Designing a minibinder against ScpB

The target is ScpB, a subunit of the SMC-Scp complex from Bacillota.

Target sequence: MNKDYVINLINAMLYANGEPITLSRFLQILEMEKEDFFEIMNEHIENLKKSKSGVLIRRVEDAYQMCTNPLYFTTVRQLFEKKKTETLSRAAYETLAIIAYNKEATRAKIEAIRGNSDSPLKTLLERGLIIEAGRLEAPGRPVLYKPAEEFYRAFDVSALDELIPLDNFDEEPEEESSETNDNQQLSE

Starting binder sequence: QELTKEQKRVVRVLEVLADEAKDLPPDGEFEDEEDKEFFKQLREAKNLEEAAEVYAKYVEKENQ

The predicted pose of the binder on its target:
Amino acid sequence: MNKDYVINLINAMLYANGEPITLSRFLQILEMEKEDFFEIMNEHIENLKKSKSGVLIRRVEDAYQMCTNPLYFTTVRQLFEKKKTETLSRAAYETLAIIAYNKEATRAKIEAIRGNSDSPLKTLLERGLIIEAGRLEAPGRPVLYKPAEEFYRAFDVSALDELIPLDNFDEEPEEESSETNDNQQLSE
Amino acid sequence: QELTKEQKRVVRVLEVLADEAKDLPPDGEFEDEEDKEFFKQLREAKNLEEAAEVYAKYVEKENQ
């Protein structure tokens, strides 16, 4: 294989995989000697930097990863702002809040607080904001829902981590712990 | 009617989420006018008591 063909294969493999590719995996797939691969890869990395390419390749330990060039950060980040443009309904936000507050919740728990949640749960699952995290050990073995990692990216909710430990909800006057308003009376 | 303790906790989380939602791009409009008004009122709330009042009205409407 000539040098330019190998460079194009490296780019295609990194783009298709999306995750870092180890040196050993590159050598195995390309059937190359380590020294020949290093020569081509290191030259390619340097050329991407010199040409101010939109994408770079970085080495992390014994793996390589394609990434965007920081020179273009302001423009590239706008793609992620578009992904934030899809709004959730009030019911979906409410359902998400219940799941986030409880860290995990069944449909029955959610519905005890807000009511019917079939549609909001479907929407949140489709958007990847929640995941099915197993089943509760109880009769019927109901599905447990919890926030996905994408939830924390989509909302940039650092402040929420401070609020989710429930101690802060009791900062109101002591009547907040007037407690055991078991939700049965007030959920109606 | 007063909110349960669980509902008050939901209000705190909604308040945080509503603050993040105000940074949505222009085409992030809510489809439902009631939803748009709810989040507007939630973002305009000055404290937890006002936010809880907004949420309580929403709960009452949903129960009608």

All structures here are modeled, and every effect on binding is a prediction drawn from them, not a measurement.

Q: With the starting binder as the template, what do P25->S and Y58->W do?

A: Predicted binding is about the same. Serine frees the backbone at a loop position, and tryptophan enlarges an aromatic side chain in helix 3. Neither template nor mutant has a reliable placement on the target, so there are no contacts to compare.

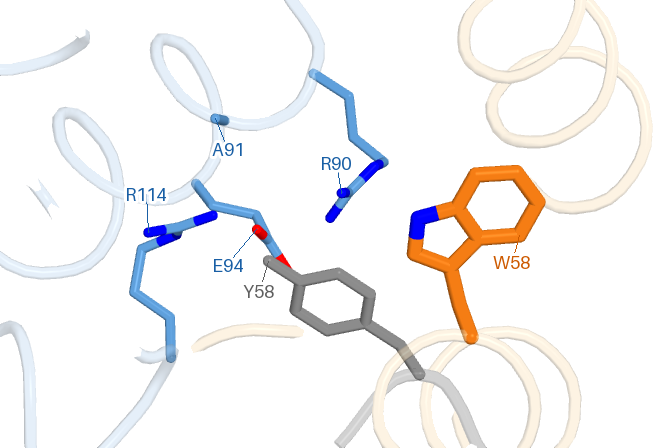
Binder change Y58->W with target R90, A91, E94 and R114; in close-ups the old side chain is gray, the new one orange and target residues blue. These views use one predicted model apiece and draw its polar contacts as dashes; the text follows the consensus of the predictions, so the two can differ.

Q: What happens with D27->N and E49->K?

A: Predicted binding is weaker. A loop loses a negative charge and a charge in helix 3 is reversed, making the binder less acidic. Its placement remains uncertain, so no contact explains the loss.

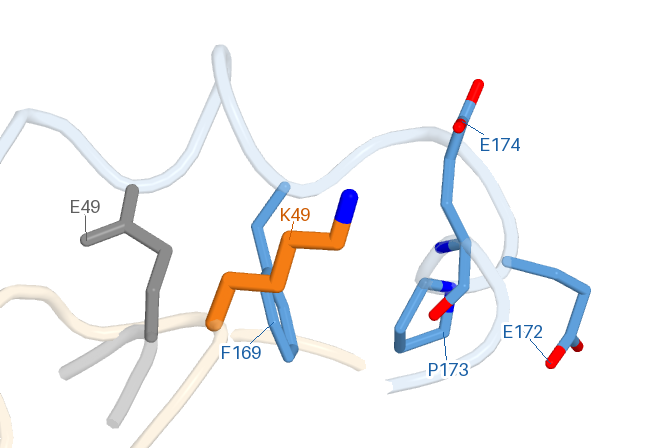
Binder change E49->K with target F169, E172, P173 and E174, the old binder overlaid on the new pose.

Q: How does a mutant with P25->H and E49->L compare?

A: It is roughly level with the template in predicted binding. Histidine replaces the rigid loop proline, and helix 3 trades an acid for a hydrophobic side chain, but no dependable interface appears.

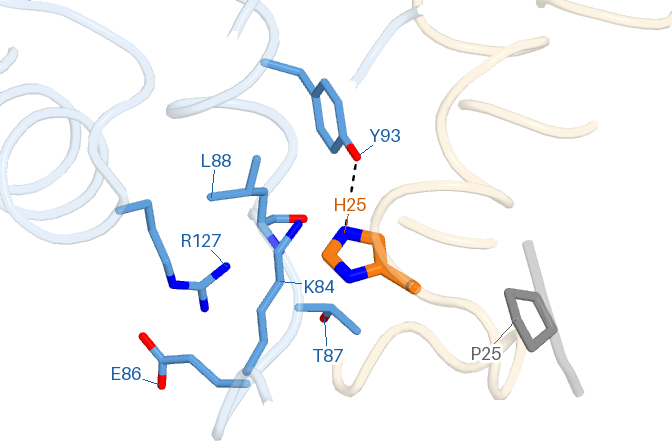
Binder change P25->H with target K84, E86, T87, L88, Y93 and R127, the old binder overlaid on the new pose.

Q: What follows from R12->D together with E62->F?

A: The pair weakens predicted binding. Helix 1 exchanges a long positive side chain for a short negative one, and helix 3 gains an aromatic ring. Aspartate generally suits helices poorly, though the unsettled pose leaves the cause open.

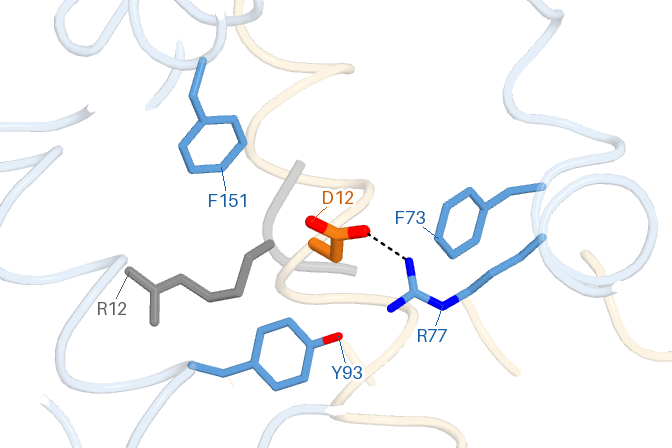
Binder change R12->D with target F73, R77, Y93 and F151, the old binder overlaid on the new pose.

Q: What about E20->K and Y58->N?

A: Predicted binding hardly moves. Lysine reverses a charge in helix 1, while asparagine replaces a ring in helix 3 with a small amide. The mutant still has no well-defined site on the target.

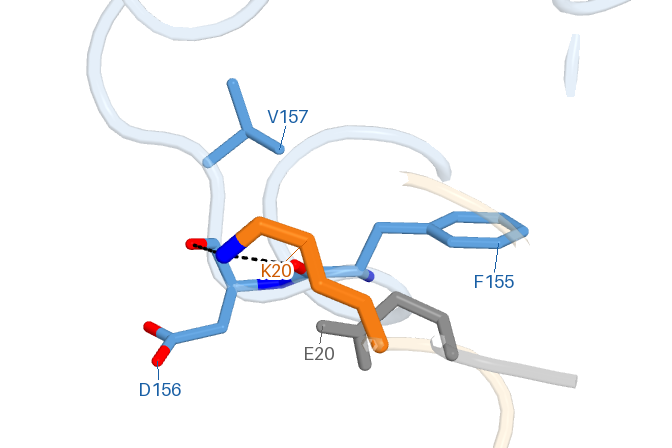
Binder change E20->K with target F155, D156 and V157.

Q: How does the binder respond to L17->E and F30->I?

A: Its predicted binding gets weaker. A hydrophobic position in helix 1 becomes charged, and a loop loses an aromatic ring. Burying a charge is usually costly, but these uncertain structures cannot show whether that happens here.

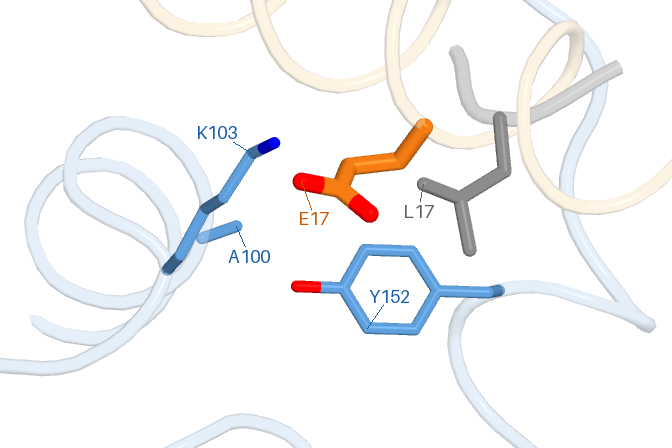
Binder change L17->E with target A100, K103 and Y152, the old binder overlaid on the new pose.

Q: What is the effect of Q7->M with E62->K?

A: Weaker binding is predicted. Helix 1 loses a hydrogen-bonding amide, and the end of helix 3 turns from negative to positive at position 62. No trustworthy contacts are available to account for the result.

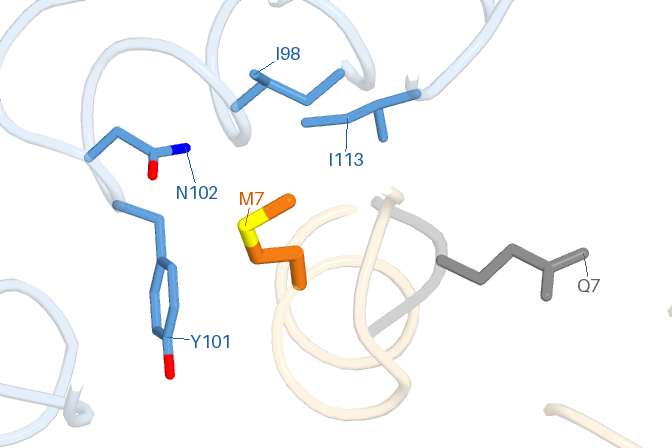
Binder change Q7->M with target I98, Y101, N102 and I113, the old binder overlaid on the new pose.

Q: And if the changes are Q7->P and E49->D?

A: Predicted binding is weaker than the template's. Proline lacks the backbone hydrogen that helices use, and aspartate favors helices less than glutamate does. Helices 1 and 3 might suffer, but that is only an inference, with the placement still unclear.

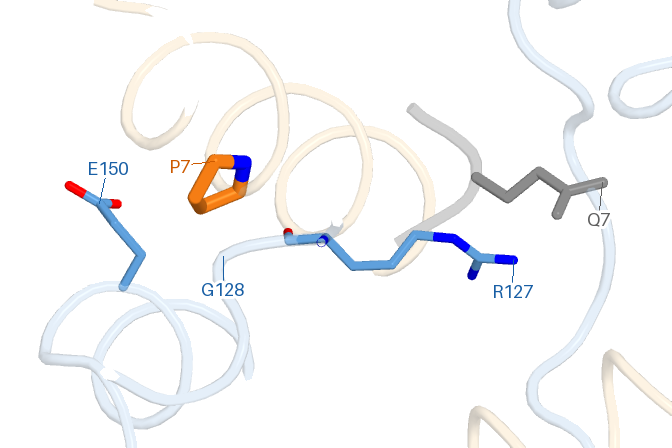
Binder change Q7->P with target R127, G128 and E150, the old binder overlaid on the new pose.

Q: Where do P25->V and F38->L leave the design?

A: They leave it with weaker predicted binding. The loop loses its proline, and helix 2 swaps a flat ring for a smaller, branched side chain. The models are too uncertain to say which matters.

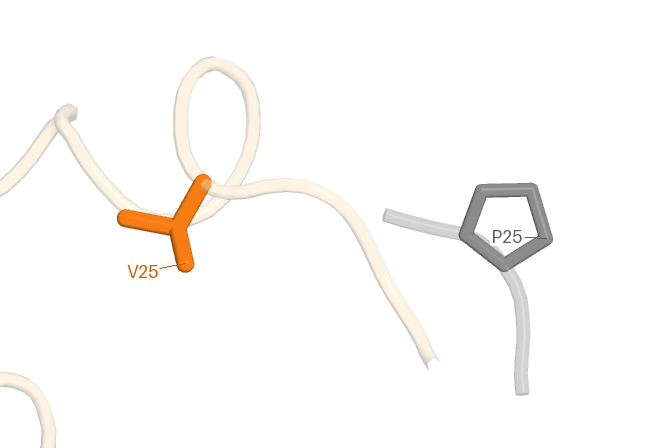
Binder change P25->V, the old binder overlaid on the new pose, with no target residue near enough to draw.

Q: What comes of A21->N and D35->E?

A: This mutant's predicted binding is weaker. Helix 1 takes a larger, polar residue in place of alanine, and an acid in helix 2 grows by one carbon. There is no settled interface in which to judge either.

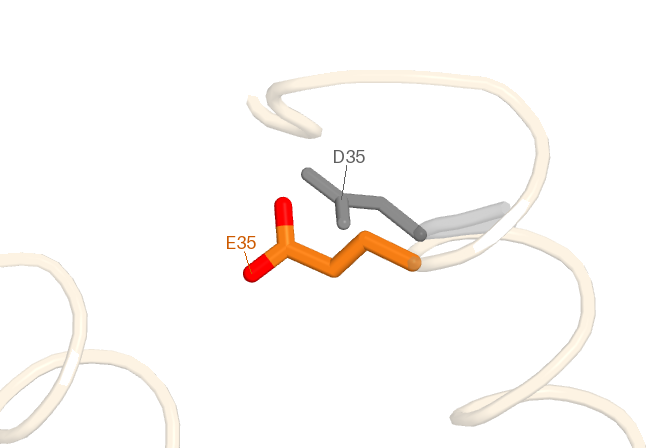
Binder change D35->E, the old binder overlaid on the new pose, with no target residue near enough to draw.

Q: How do E2->L and Y58->D fare?

A: They make little difference to predicted binding. The binder's opening loop loses an acid, and helix 3 gains one in place of a ring. How the two proteins meet remains unresolved.

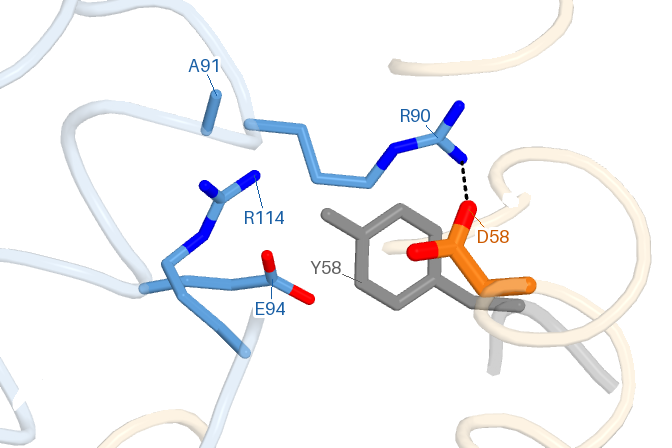
Binder change Y58->D with target R90, A91, E94 and R114.

Q: What results from L24->S and E49->I?

A: The result is weaker predicted binding. A hydrophobic loop residue becomes small and polar, while a charged one in helix 3 becomes hydrophobic. The pose is again too doubtful to supply a reason.

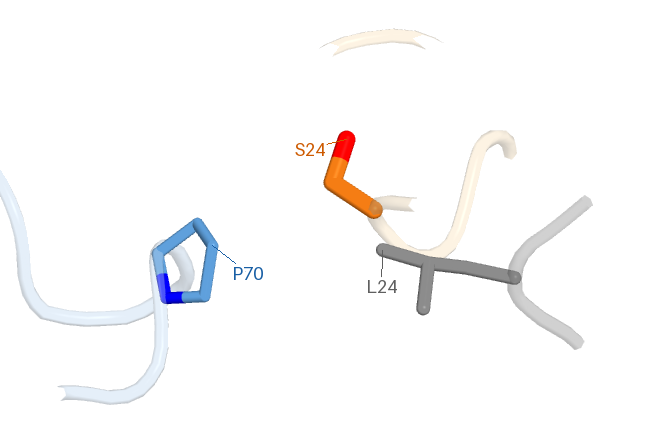
Binder change L24->S with target P70, the old binder overlaid on the new pose.

Q: What do V13->I and F39->Y do?

A: Predicted binding weakens. Both changes are conservative, adding a carbon in helix 1 and a hydroxyl in helix 2. Small additions can crowd their neighbors, but no reliable structure shows that here.

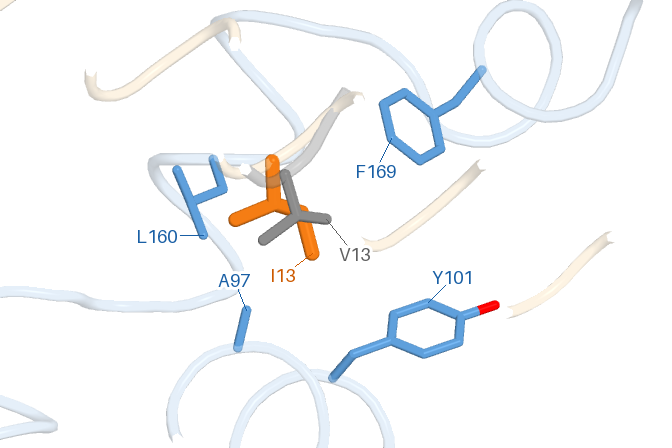
Binder change V13->I with target A97, Y101, L160 and F169.

Q: How does the combination of E29->D and Y58->Q compare?

A: Predicted binding is essentially unchanged. A loop acid is shortened, and a flexible amide replaces the tyrosine in helix 3. The placement stays uncertain, and the starting binder remains the template.

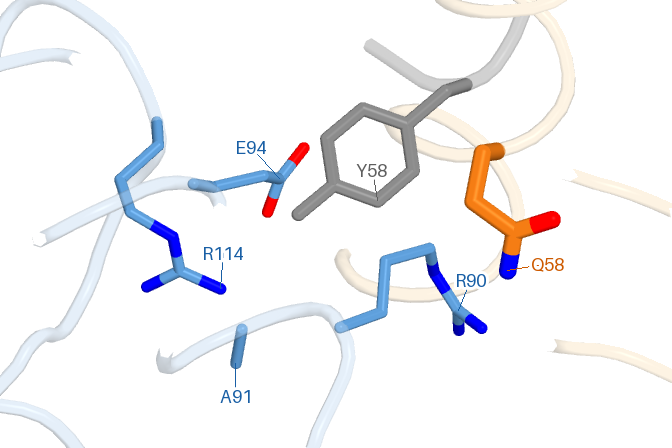
Binder change Y58->Q with target R90, A91, E94 and R114.

Q: What happens with E20->R and L48->Y?

A: Predicted binding is much stronger, and the binder now has a well-defined pose. Its R20, in helix 1, lies against target F155, hydrogen-bonds to the backbone of D156 and forms a salt bridge with E162. Arginine suits this spot because its long stem can cover a ring while its positive tip reaches polar partners. The old glutamate would presumably be repelled by the target's acids.

Binder Y48, in helix 3, makes no lasting contact with the target. This points toward R20, although the changes arrive together and Y48 could act through the binder's fold. Both are carried into the new template.

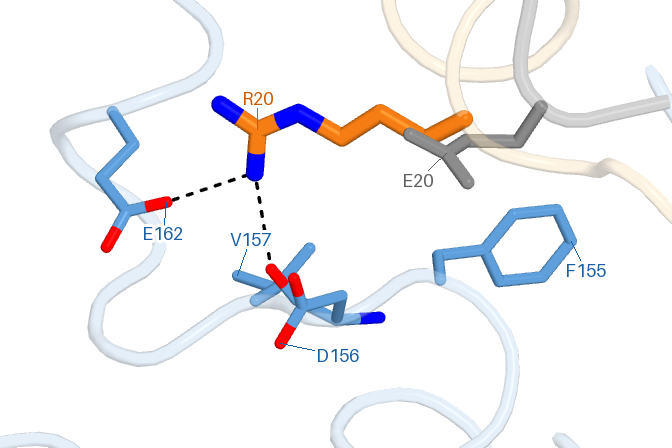
Binder change E20->R with target F155, D156, V157 and E162.

Q: On this template, what is the effect of L14->M and R20->K?

A: Much weaker binding is predicted. Both positions are in helix 1. Binder L14 rests on target Y93 and A97, whereas M14 keeps Y93 but trades A97 for E94, a poorer partner for a hydrophobic side chain. Binder K20 retains F155 and the hydrogen bond to the D156 backbone, and adds V157, but loses the salt bridge with E162.

The pose also shifts: binder Q7 gains a hydrogen bond to the backbone of target I113, and binder F30 meets target Y93. Arginine's longer reach and broader tip may matter, which would fit the lack of gain from the earlier mutant containing E20->K. Neither mutant tests lysine alone, however, and the template stays.

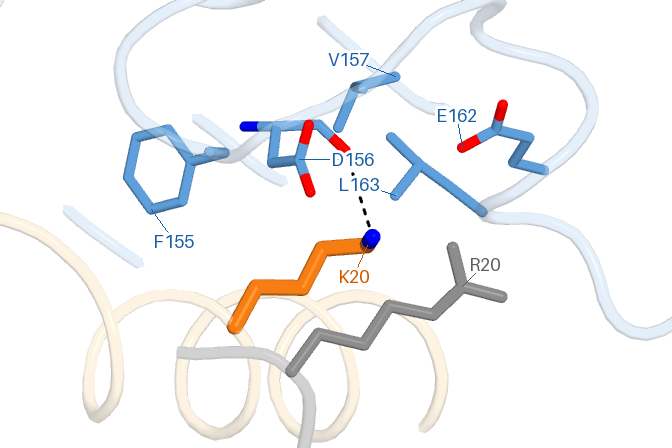
Binder change R20->K with target F155, D156, V157, E162 and L163, the old binder overlaid on the new pose.

Q: What about L24->K and P26->L?

A: Predicted binding is stronger. Both changes lie in the loop after helix 1. Binder L24 sits against target Y93, while K24 gives that up and only grazes A154, F155 and D156. Binder P26 has no consistent contact, but L26 nestles against target L88 and F155.

Leucine plausibly covers hydrophobic surface that proline leaves open, and lysine may be comfortable near acidic D156. Their contributions cannot be separated, and both enter the template.

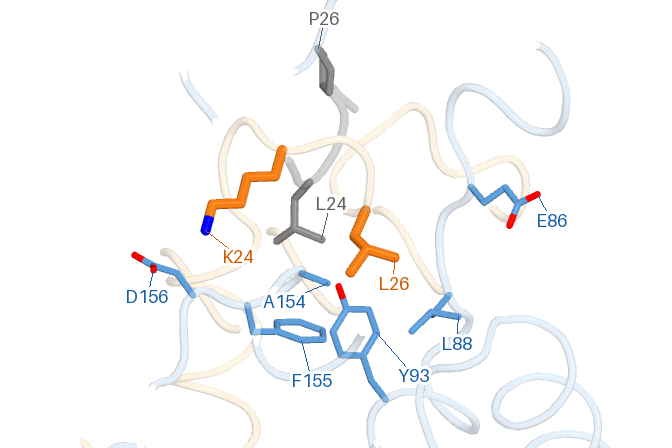
Binder changes P26->L and L24->K with target E86, L88, Y93, A154, F155 and D156, the old binder overlaid on the new pose.

Q: How does the design respond to R12->E and G28->S?

A: Predicted binding becomes much weaker. Binder R12, in helix 1, leans on target P165 and N168. E12 loses those contacts and brings a negative charge close to target D167, so repulsion is a likely contributor. In the binder's loop, G28 just brushes target T87, and S28 has no persistent contact. Serine might also restrict a turn that glycine allows. A new salt bridge from binder K24 to target D156 does not make up the loss, and neither change is kept.

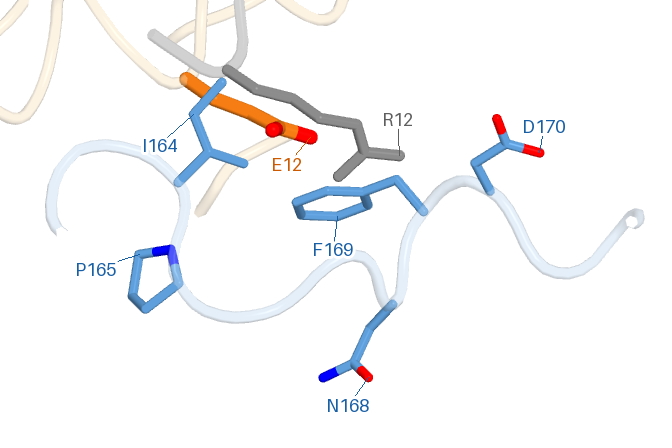
Binder change R12->E with target I164, P165, N168, F169 and D170.

The best design overall carries E20->R, L24->K, P26->L and L48->Y, and its predicted binding is much stronger than that of the starting binder.

Final binder sequence: QELTKEQKRVVRVLEVLADRAKDKPLDGEFEDEEDKEFFKQLREAKNYEEAAEVYAKYVEKENQ

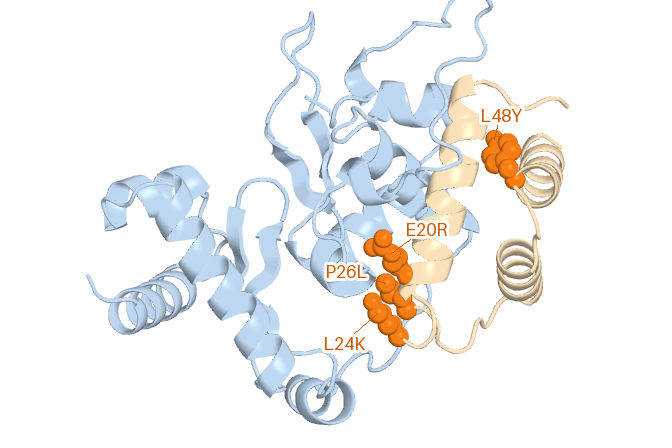
The final complex, with the target pale blue, the binder pale orange and side chains that differ from the start as orange spheres.

The predictions favor a hydrophobic face on binder helix 1. V10, V13, L14, V16, L17 and A21 together cover target Y93, A97, I98, Y101, F151, F155 and L163, and L26 extends that cover from the loop to target L88 and F155.

Around this face, the models favor matched charges and hydrogen bonds. Binder R20 reaches target E162 and the D156 backbone, and R12 rests on P165 and N168. Binder E6 pairs with target K109, and R9 hydrogen-bonds to Y101. In helix 2, binder E34 and D35 form salt bridges with target R90, while the rings of F38 and F39 lie against it. In helix 3, binder Y55 and Y58 hydrogen-bond to target E94, with Y58 also reaching R114. These roles mostly come from the final model alone: the Y58 replacements all precede a reliable pose, so they do not show that its ring is dispensable.

With the caution that every change is tested in a pair, the predictions argue against an acid at binder position 12 or 20, lysine in place of R20, and methionine in place of L14. They favor leucines on the target's hydrophobic patch, arginines at its acidic edge, and acids and aromatic rings around its R90.